Designing a nanobody against an ImmA/IrrE metallo-endopeptidase

The target is an ImmA/IrrE family metallo-endopeptidase from Corynebacterium, or possibly one domain of it. The site lies toward its C-terminus and is mostly helical, with a few loop residues. The binder is a 120-residue nanobody.

Target sequence: MNLTHHDGGRKGYWHPASRTISTRRGLTIAEYKSTLTHEIAHAFHGDHYCHGHYKQRQERRADKWAANLLLSPRDVEEALIFNPYPAVAAYDLEVTQHLLETWLRTNHEKITTQPH

Starting nanobody: EVQLVESGGGLVQPGGSLRLSCTTSTSIFVFSPMGWYRQAPGKQRELVASIFVLGGANYADSMKGRFTISRDNARNTVFLEMNNLTTEDTAVYYCNANRFTFDRGETNYWGQGTQVTVSS

Predicted structure:
């Protein structure tokens, strides 16, 4: 698997034929970690170019995989206690707001159903 | 598209109770602080209560512990339980969802409002 960088365009690319991940230069730490892990998800799943519904499924799977790899219930809960706004909590967790929201959409019960 | 639908308003006697509900059809519910605001005739809209994703609640001082905000994440619903109501609580009550992004700033989503009238 090859790693490279590019200017302009999307934050990240997965090129299946050459097994190459490319990330855009100038990303913040949060953007870089989230983008790289998302593209690694494509590499891990062996994703190929596709369109429409199949592409959406690949992207959702990559986001969920990356979110679960980078975030834990304990860390997300602690970040949201200190910064109850997801945009700010995501910054502190060093992930994009999009990736934190992906995590919350599927995992929120792991932090909001605590017994008393 | 974010829609917030309030219900549970109506006419109630002083000392009575009401429970307001706010339901949304989107997952923004789990990402955003939610809240209740009210606006009485001739007054500005004021915060009543807010609740965060983890359930932490904040109340305006004037509510004196009479109101309770809660959330049901399974139903995408926020509740406001209002007890010991007085005529001063007469207002239109609005559900709010607040979303902040660094690139677009703050966005507020509002429901249509539900009338609460306290009169003898």
């Amino acid at each position: 698997m090859n790693l490279t960088h590019h200017d302009g365009g999307r934050k990240g690319y997965w090129h299946p034929a050459s097994r190459t991940i490319s990330t855009r230069r100038g990303l913040t730490i949060a953007e870089y970690k989230s983008t790289l892990t998302h593209e690694i998800a494509h590499a891990f799943h062996g994703d190929h170019y596709c369109h429409g519904h199949y592409k959406q499924r690949q992207e959702r799977r990559a986001d969920k995989w990356a979110a679960n790899l980078l975030l834990s219930p304990r860390d997300v809960e602690e970040a949201l206690i200190f910064n109850p706004y997801p945009a700010v909590a995501a910054y502190d967790l060093e992930v994009t707001q999009h990736l934190l929201e992906t995590w919350l959409r599927t995992n929120h019960e792991k932090i909001t159903t605590q017994p008393h | 598209e974010v829609q917030l639908v309030e219900s549970g308003g109506g006419l109630v006697q002083p000392g009575g109770s009401l429970r307001l509900s706010c339901t949304t059809s989107t997952s923004i519910f789990v990402f955003s602080p939610m809240g209740w605001y009210r606006q009485a005739p001739g007054k500005q809209r004021e915060l009543v209560a807010s609740i965060f994703v983890l359930g932490g609640a904040n109340y305006a001082d004037s509510m004196k512990g009479r109101f309770t905000i809660s959330r049901d994440n399974a139903r995408n619903t926020v509740f406001l339980e209002m007890n010991n109501l007085t005529t001063e609580d007469t207002a239109v009550y609005y559900c709010n969802a607040n979303r902040f992004t660094f690139d677009r700033g703050e966005t507020n989503y509002w429901g249509q409002g539900t009338q609460v009238t306290v009169s003898s």

Every structure and outcome here comes from a prediction model, not from measurement. Residues are numbered sequentially along each chain, without an antibody numbering scheme. Each trial changes the working design, the best nanobody so far. At first that is the starting sequence, which has no reliable placement on the target.

1. What does P33→V/L54→N/F100→L, one change in each CDR loop, do? The result is inferior to the start by the score. It frees a proline-constrained backbone, makes position 54 polar and removes an aromatic ring, but neither version has a dependable pose, so no contacts explain the drop.

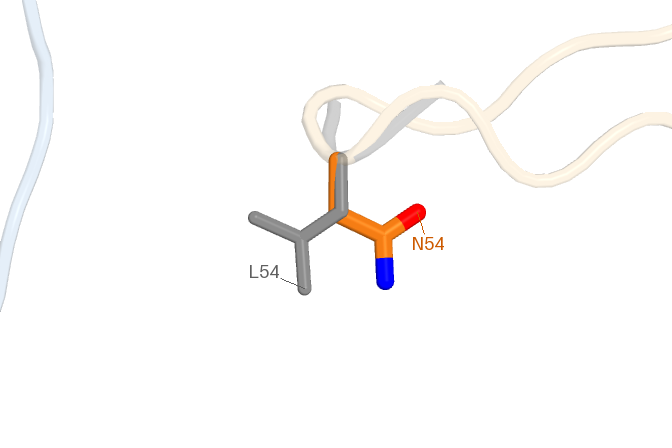
L54→N, with the old binder laid onto the new pose and no target residue near enough to draw; in close-ups, old side chains are gray, new ones orange and target residues blue. The close-ups each come from a single predicted structure, whose polar contacts are dashed; the text follows the consensus of the predictions, so the two can differ.

2. How does F31→G/L54→W/F100→P fare? By the score, it is inferior. CDR1 and CDR3 each lose a phenylalanine while CDR2 gains a bulky tryptophan. The placement stays uncertain, leaving the cause open.

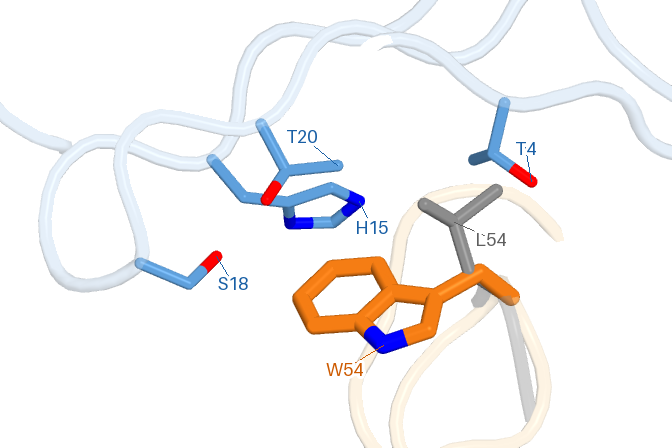
L54→W near target T4, H15, S18 and T20, with the old binder laid onto the new pose.

3. What comes of P33→V/F52→Y/V53→L/L54→Y? This set scores as inferior to the start. Two tyrosines give CDR2 rings that can also hydrogen-bond, but no trustworthy interface forms.

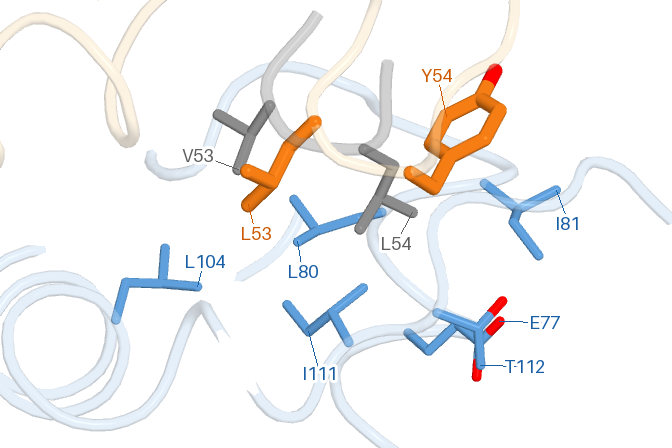
L54→Y and V53→L beside target E77, L80, I81 and I111.

4. What about F52→L/F100→R/T101→L? The score rates it inferior. CDR2 loses a ring and CDR3 trades another for a positive charge next to a new leucine, with no firm pose to interpret.

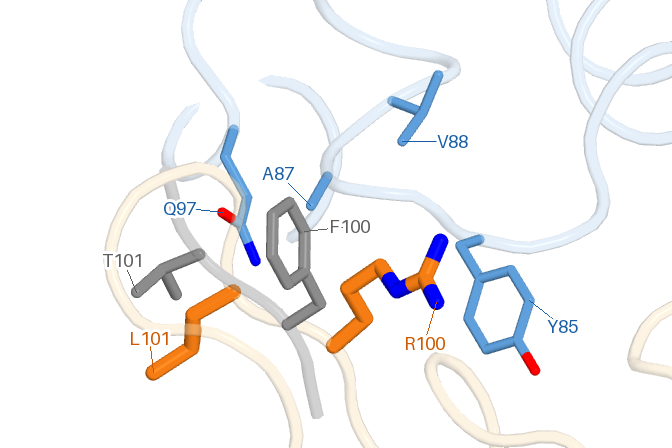
F100→R and T101→L beside target Y85, A87, V88 and Q97.

5. Where does F31→Y/F52→L/T101→Y land? It is inferior by the score. Tyrosines enter CDR1 and CDR3, but the nanobody still has no settled position.

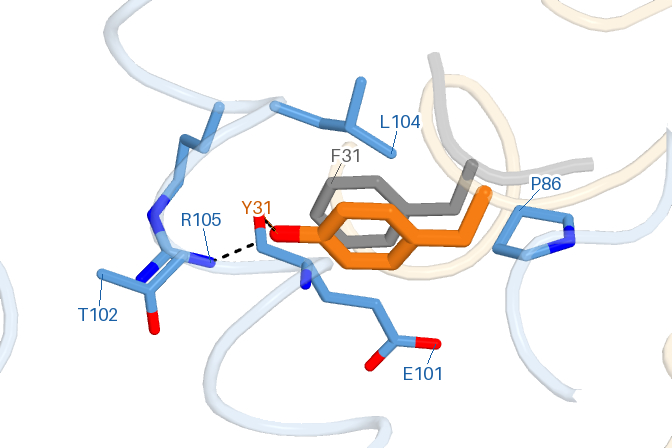
F31→Y beside target P86, E101, L104 and R105.

6. How does S27→Q/F52→V/R99→H/F102→I compare? The variant is inferior by the score. Two rings become branched aliphatic groups and CDR3 loses an arginine, again without reliable contacts. The start remains the working design.

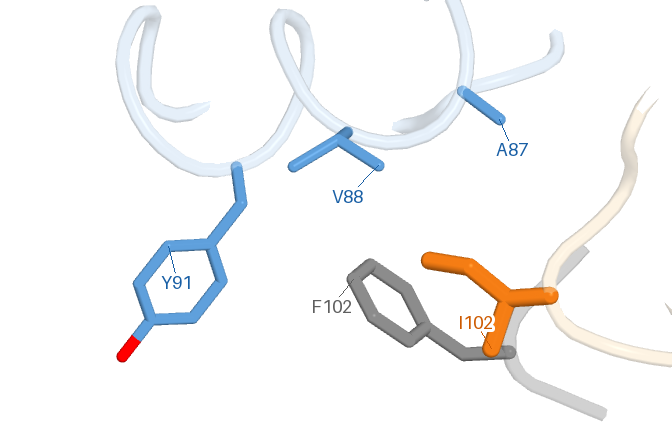
F102→I beside target A87, V88 and Y91.

7. What happens with L54→F/G56→R/R99→Y? It is far superior by the score and becomes the working design. A credible pose appears. In CDR2, F54 rests against the target's V76, E77, L80 and I111, a largely hydrophobic patch that plausibly suits a nonpolar ring, while R56 grazes target I81. In CDR3, Y99 hydrogen-bonds to the target's Q97 and E101 and lies against the latter. The three changes arrive together, so none can claim the gain alone.

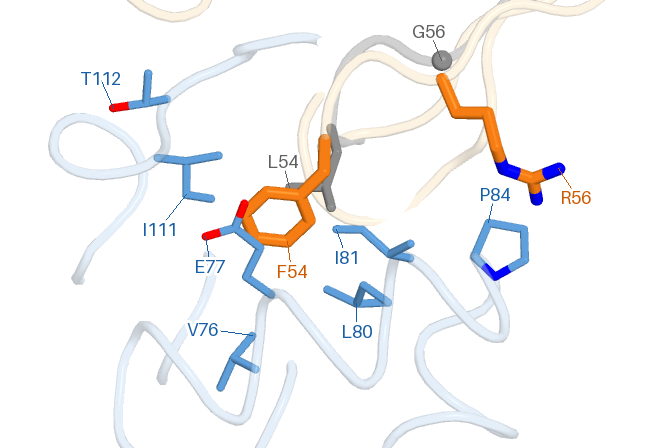
L54→F and G56→R beside target V76, E77, L80, I81 and I111.

8. What is the effect of P33→V/F52→D/T101→S? The score marks it far inferior, and the pose becomes unreliable. In the working design, P33 sits against target Y85 and F52 against target P84, while T101 only brushes the target's A87 and Q97. Altering both contacts with the P84–Y85 loop at once may be too disruptive.

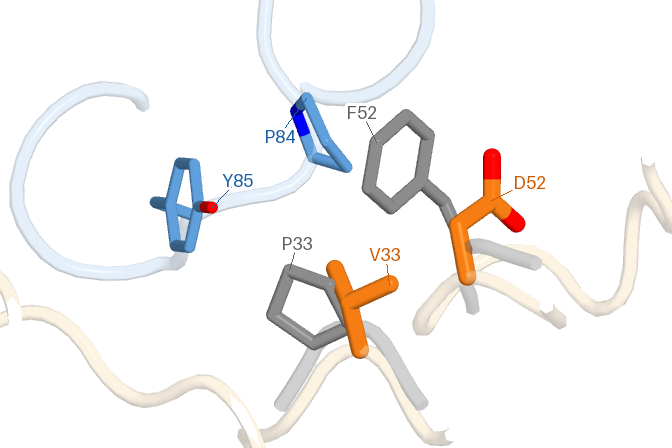
P33→V and F52→D beside target P84 and Y85.

9. How does F52→Y/F54→Y/T101→K/F102→W turn out? It is far inferior by the score. Y52 still meets target P84, and K101 leans on target Q97. W102 keeps the target's A87 and V88 and adds hydrogen bonds. Y54, however, leaves the target's V76, L80 and I111 for I81, T112 and P115, hydrogen-bonding to T112. The binder's V53 also loses target L80, and its T26 loses target H108. The new polar contacts may not repay the lost hydrophobic packing.

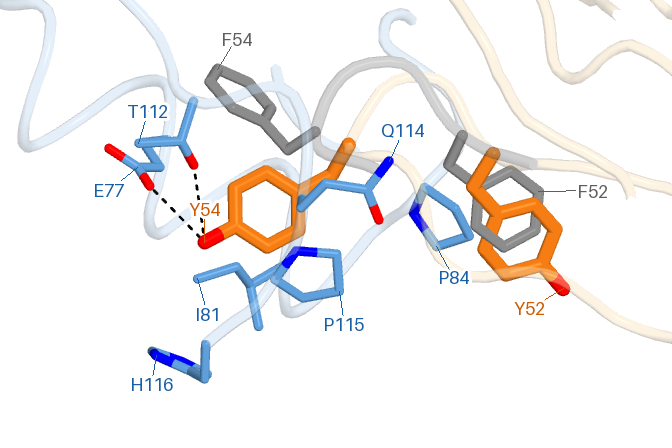
F54→Y and F52→Y beside target E77, I81, P84, T112 and P115.

10. What does F31→E/V53→F/R56→T/F100→I bring? The outcome is far inferior by the score, with no dependable pose. F31 had covered the target's E101 and L104, so a glutamate there risks charge repulsion. The set also alters V53, which met target L80 and I111, the lightly engaged R56, and F100, which lay on target Y85 and A87. Any of these could contribute.

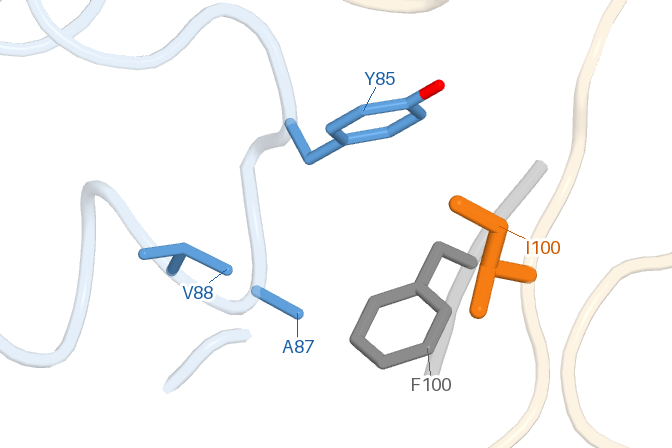
F100→I beside target Y85, A87 and V88, with the variant laid onto the earlier design's pose.

11. And V30→I/P33→V/N98→D? This one is inferior by the score, though it keeps a pose. I30 moves from target L104 to H108, and V33 touches target P84 as well as Y85. D98 turns a faint contact with that tyrosine into a hydrogen bond, and the binder's E106 adds another. Against these gains, V53 loses target L80 and T26 loses target H108. The contacts do not clearly account for the decline.

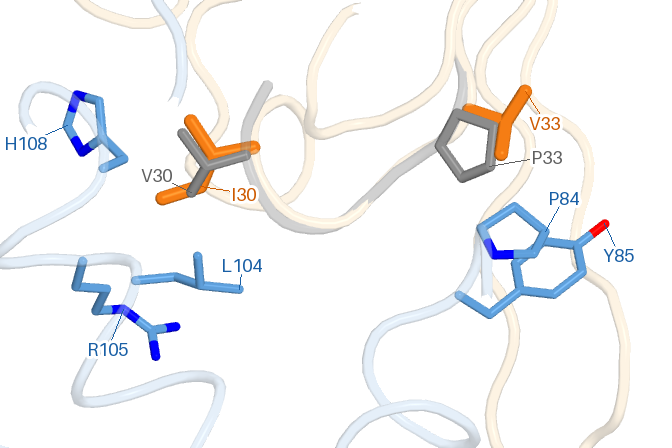
V30→I and P33→V beside target P84, Y85, L104 and H108.

12. What follows from V30→I/F52→D/V53→L/T101→S? It is superior by the score, and all four changes enter the working design. The larger I30 keeps target L104 and adds H108. L53 trades the target's L80 and I111 for T112, while D52 and S101 keep their predecessors' contacts. Elsewhere, F31 gains target R105, F54 gains target H116, and R56 settles onto target I81. Broader packing along the helices may explain the gain. F52→D and T101→S also appeared in trial 8, so their effect evidently depends on the accompanying changes.

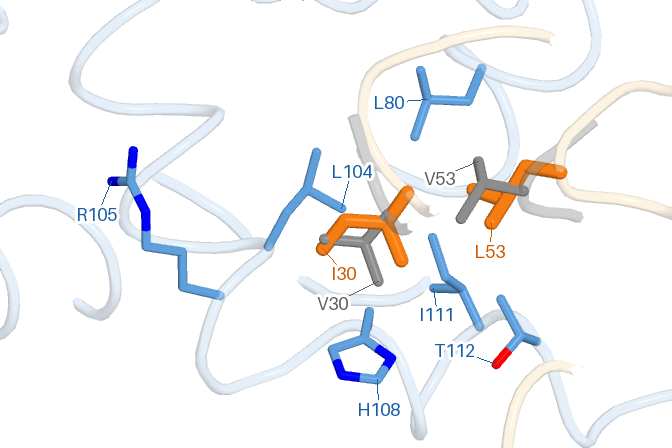
V30→I and V53→L beside target L80, L104, H108, I111 and T112.

13. How does I30→V/R56→G/F102→Y perform? By the score it is far inferior, and the placement turns uncertain. Glycine removes the arginine side chain that lay on target I81 and hydrogen-bonded to its backbone. Valine shortens the contact residue at target L104 and H108, and tyrosine adds a hydroxyl to the ring facing the target's nonpolar A87 and V88. Their effects cannot be separated.

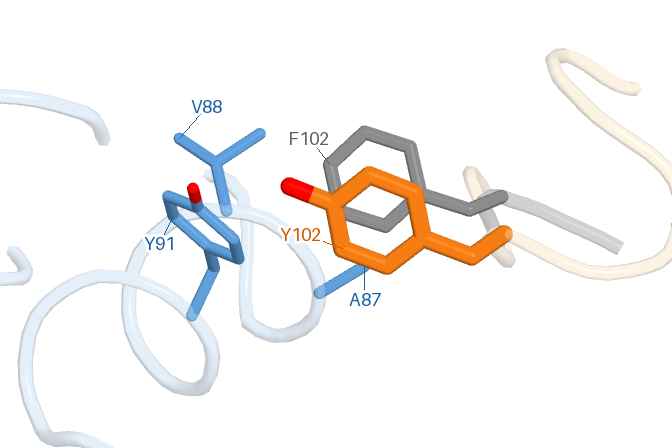
F102→Y beside target A87, V88 and Y91.

14. What results from I30→V/L53→V/F54→L/Y99→R? These four reversions are far inferior by the score. V30 has no consistent contact, and V53 only skims the target's L80 and P84. L54 keeps target L80, I81 and I111 and gains a backbone hydrogen bond to T113, but loses E77 and H116. R99 forms a salt bridge with target E101 in place of the tyrosine's packing and hydrogen bonds. Charge pairing apparently cannot offset the combined losses.

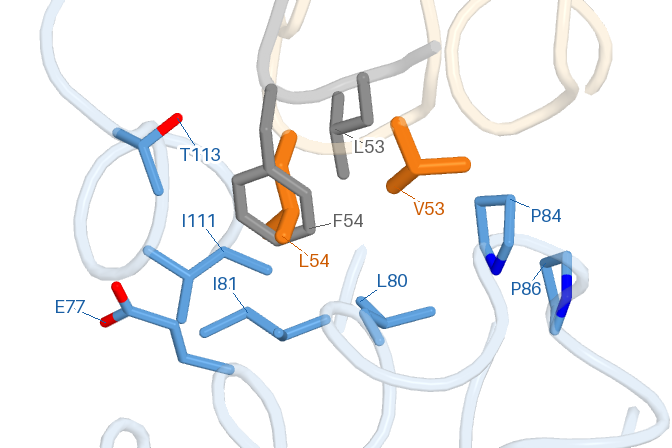
F54→L and L53→V beside target E77, L80, I81, P84 and I111.

15. Where does F31→G/P33→K/F102→Y leave the nanobody? It is far inferior by the score and has no secure pose. Glycine deletes a ring that spanned the target's P86, E101, L104 and R105, and a flexible, charged lysine replaces the proline against target Y85. Lost CDR1 packing is a plausible cause, though F102→Y, shared with trial 13, may contribute.

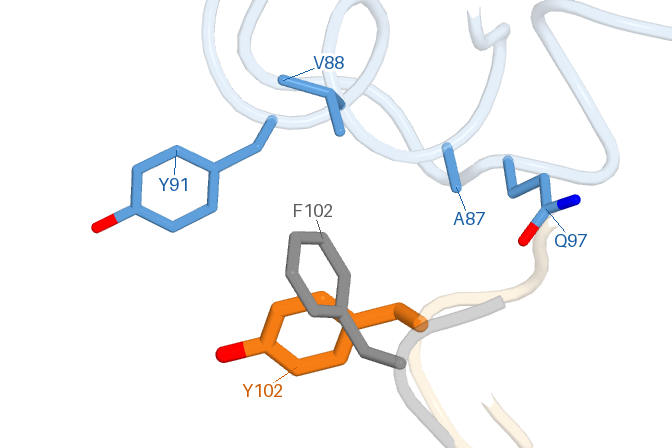
F102→Y beside target A87, V88, Y91 and Q97.

16. What does P33→A/D52→N/F54→L do to the working design? The score shows it to be inferior. A33 no longer holds target Y85, and N52 scarcely reaches target P84. L54 again gives up target E77 and H116 while forming a backbone hydrogen bond with T113. L53 slides from target T112 to L80, and R56 lets go of target I81. The pattern suggests a looser fit around CDR2.

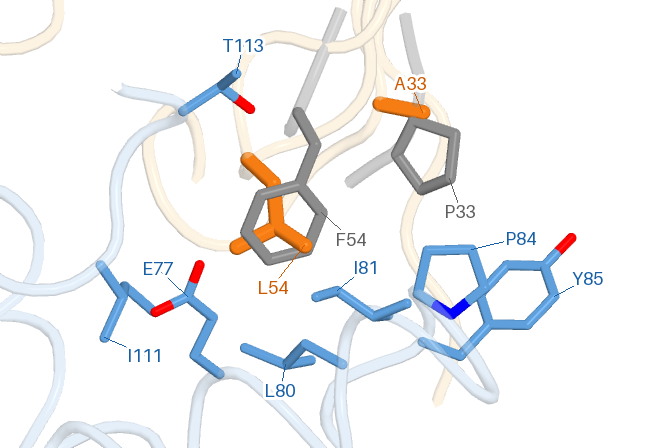
F54→L and P33→A beside target E77, L80, I81, P84 and Y85.

17. How does I30→V/F31→D/F54→V fare? It is far inferior by the score, and the pose shifts. V30 meets target L104 and R105 but loses H108, and the small V54 retains only target L80 and I81. D31 puts a negative charge near the target's E101, while Y99 loses its contacts with that glutamate and L53 leaves target T112. Repulsion and reduced packing probably both play a part.

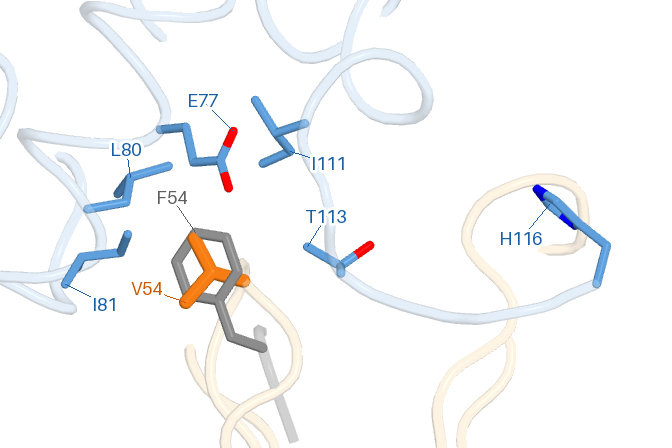
F54→V beside target E77, L80, I81, I111 and H116.

The best design is the one from trial 12, which carries V30→I/F52→D/V53→L/L54→F/G56→R/R99→Y/T101→S. It is far superior to the start by the score, although its predicted interface is only moderately confident.

Final nanobody: EVQLVESGGGLVQPGGSLRLSCTTSTSIFIFSPMGWYRQAPGKQRELVASIDLFGRANYADSMKGRFTISRDNARNTVFLEMNNLTTEDTAVYYCNANYFSFDRGETNYWGQGTQVTVSS

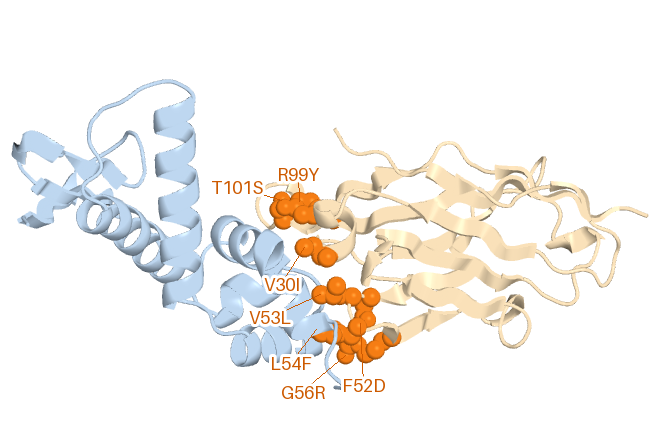
The whole final complex, with the target pale blue, the binder pale orange and side chains that differ from the start as orange spheres.

So what does this target want? Every trial combines changes, so the lessons for single positions are inferences. The predictions favor broad, mostly nonpolar packing from all three loops. In CDR1, that means isoleucine at 30 against the target's L104 and H108, phenylalanine at 31 across target P86, E101, L104 and R105, and proline at 33 against target Y85. In CDR2, they favor phenylalanine at 54 on the target's L80, I81 and I111, flanked by leucine at 53 and an arginine at 56 that reaches the backbone of target I81. Position 52, beside target P84, can take phenylalanine or aspartate, depending on context.

In CDR3, the predictions favor tyrosine at 99, hydrogen-bonding to the target's Q97 and E101, with N98 bonding to target Y85 and phenylalanines at 100 and 102 covering target A87 and V88. They argue against an acid at 31 near target E101, smaller or more polar side chains at 54, and replacing P33 or the CDR3 phenylalanines. An extra hydrogen bond or salt bridge does not improve predicted binding in the variants that give up packing elsewhere.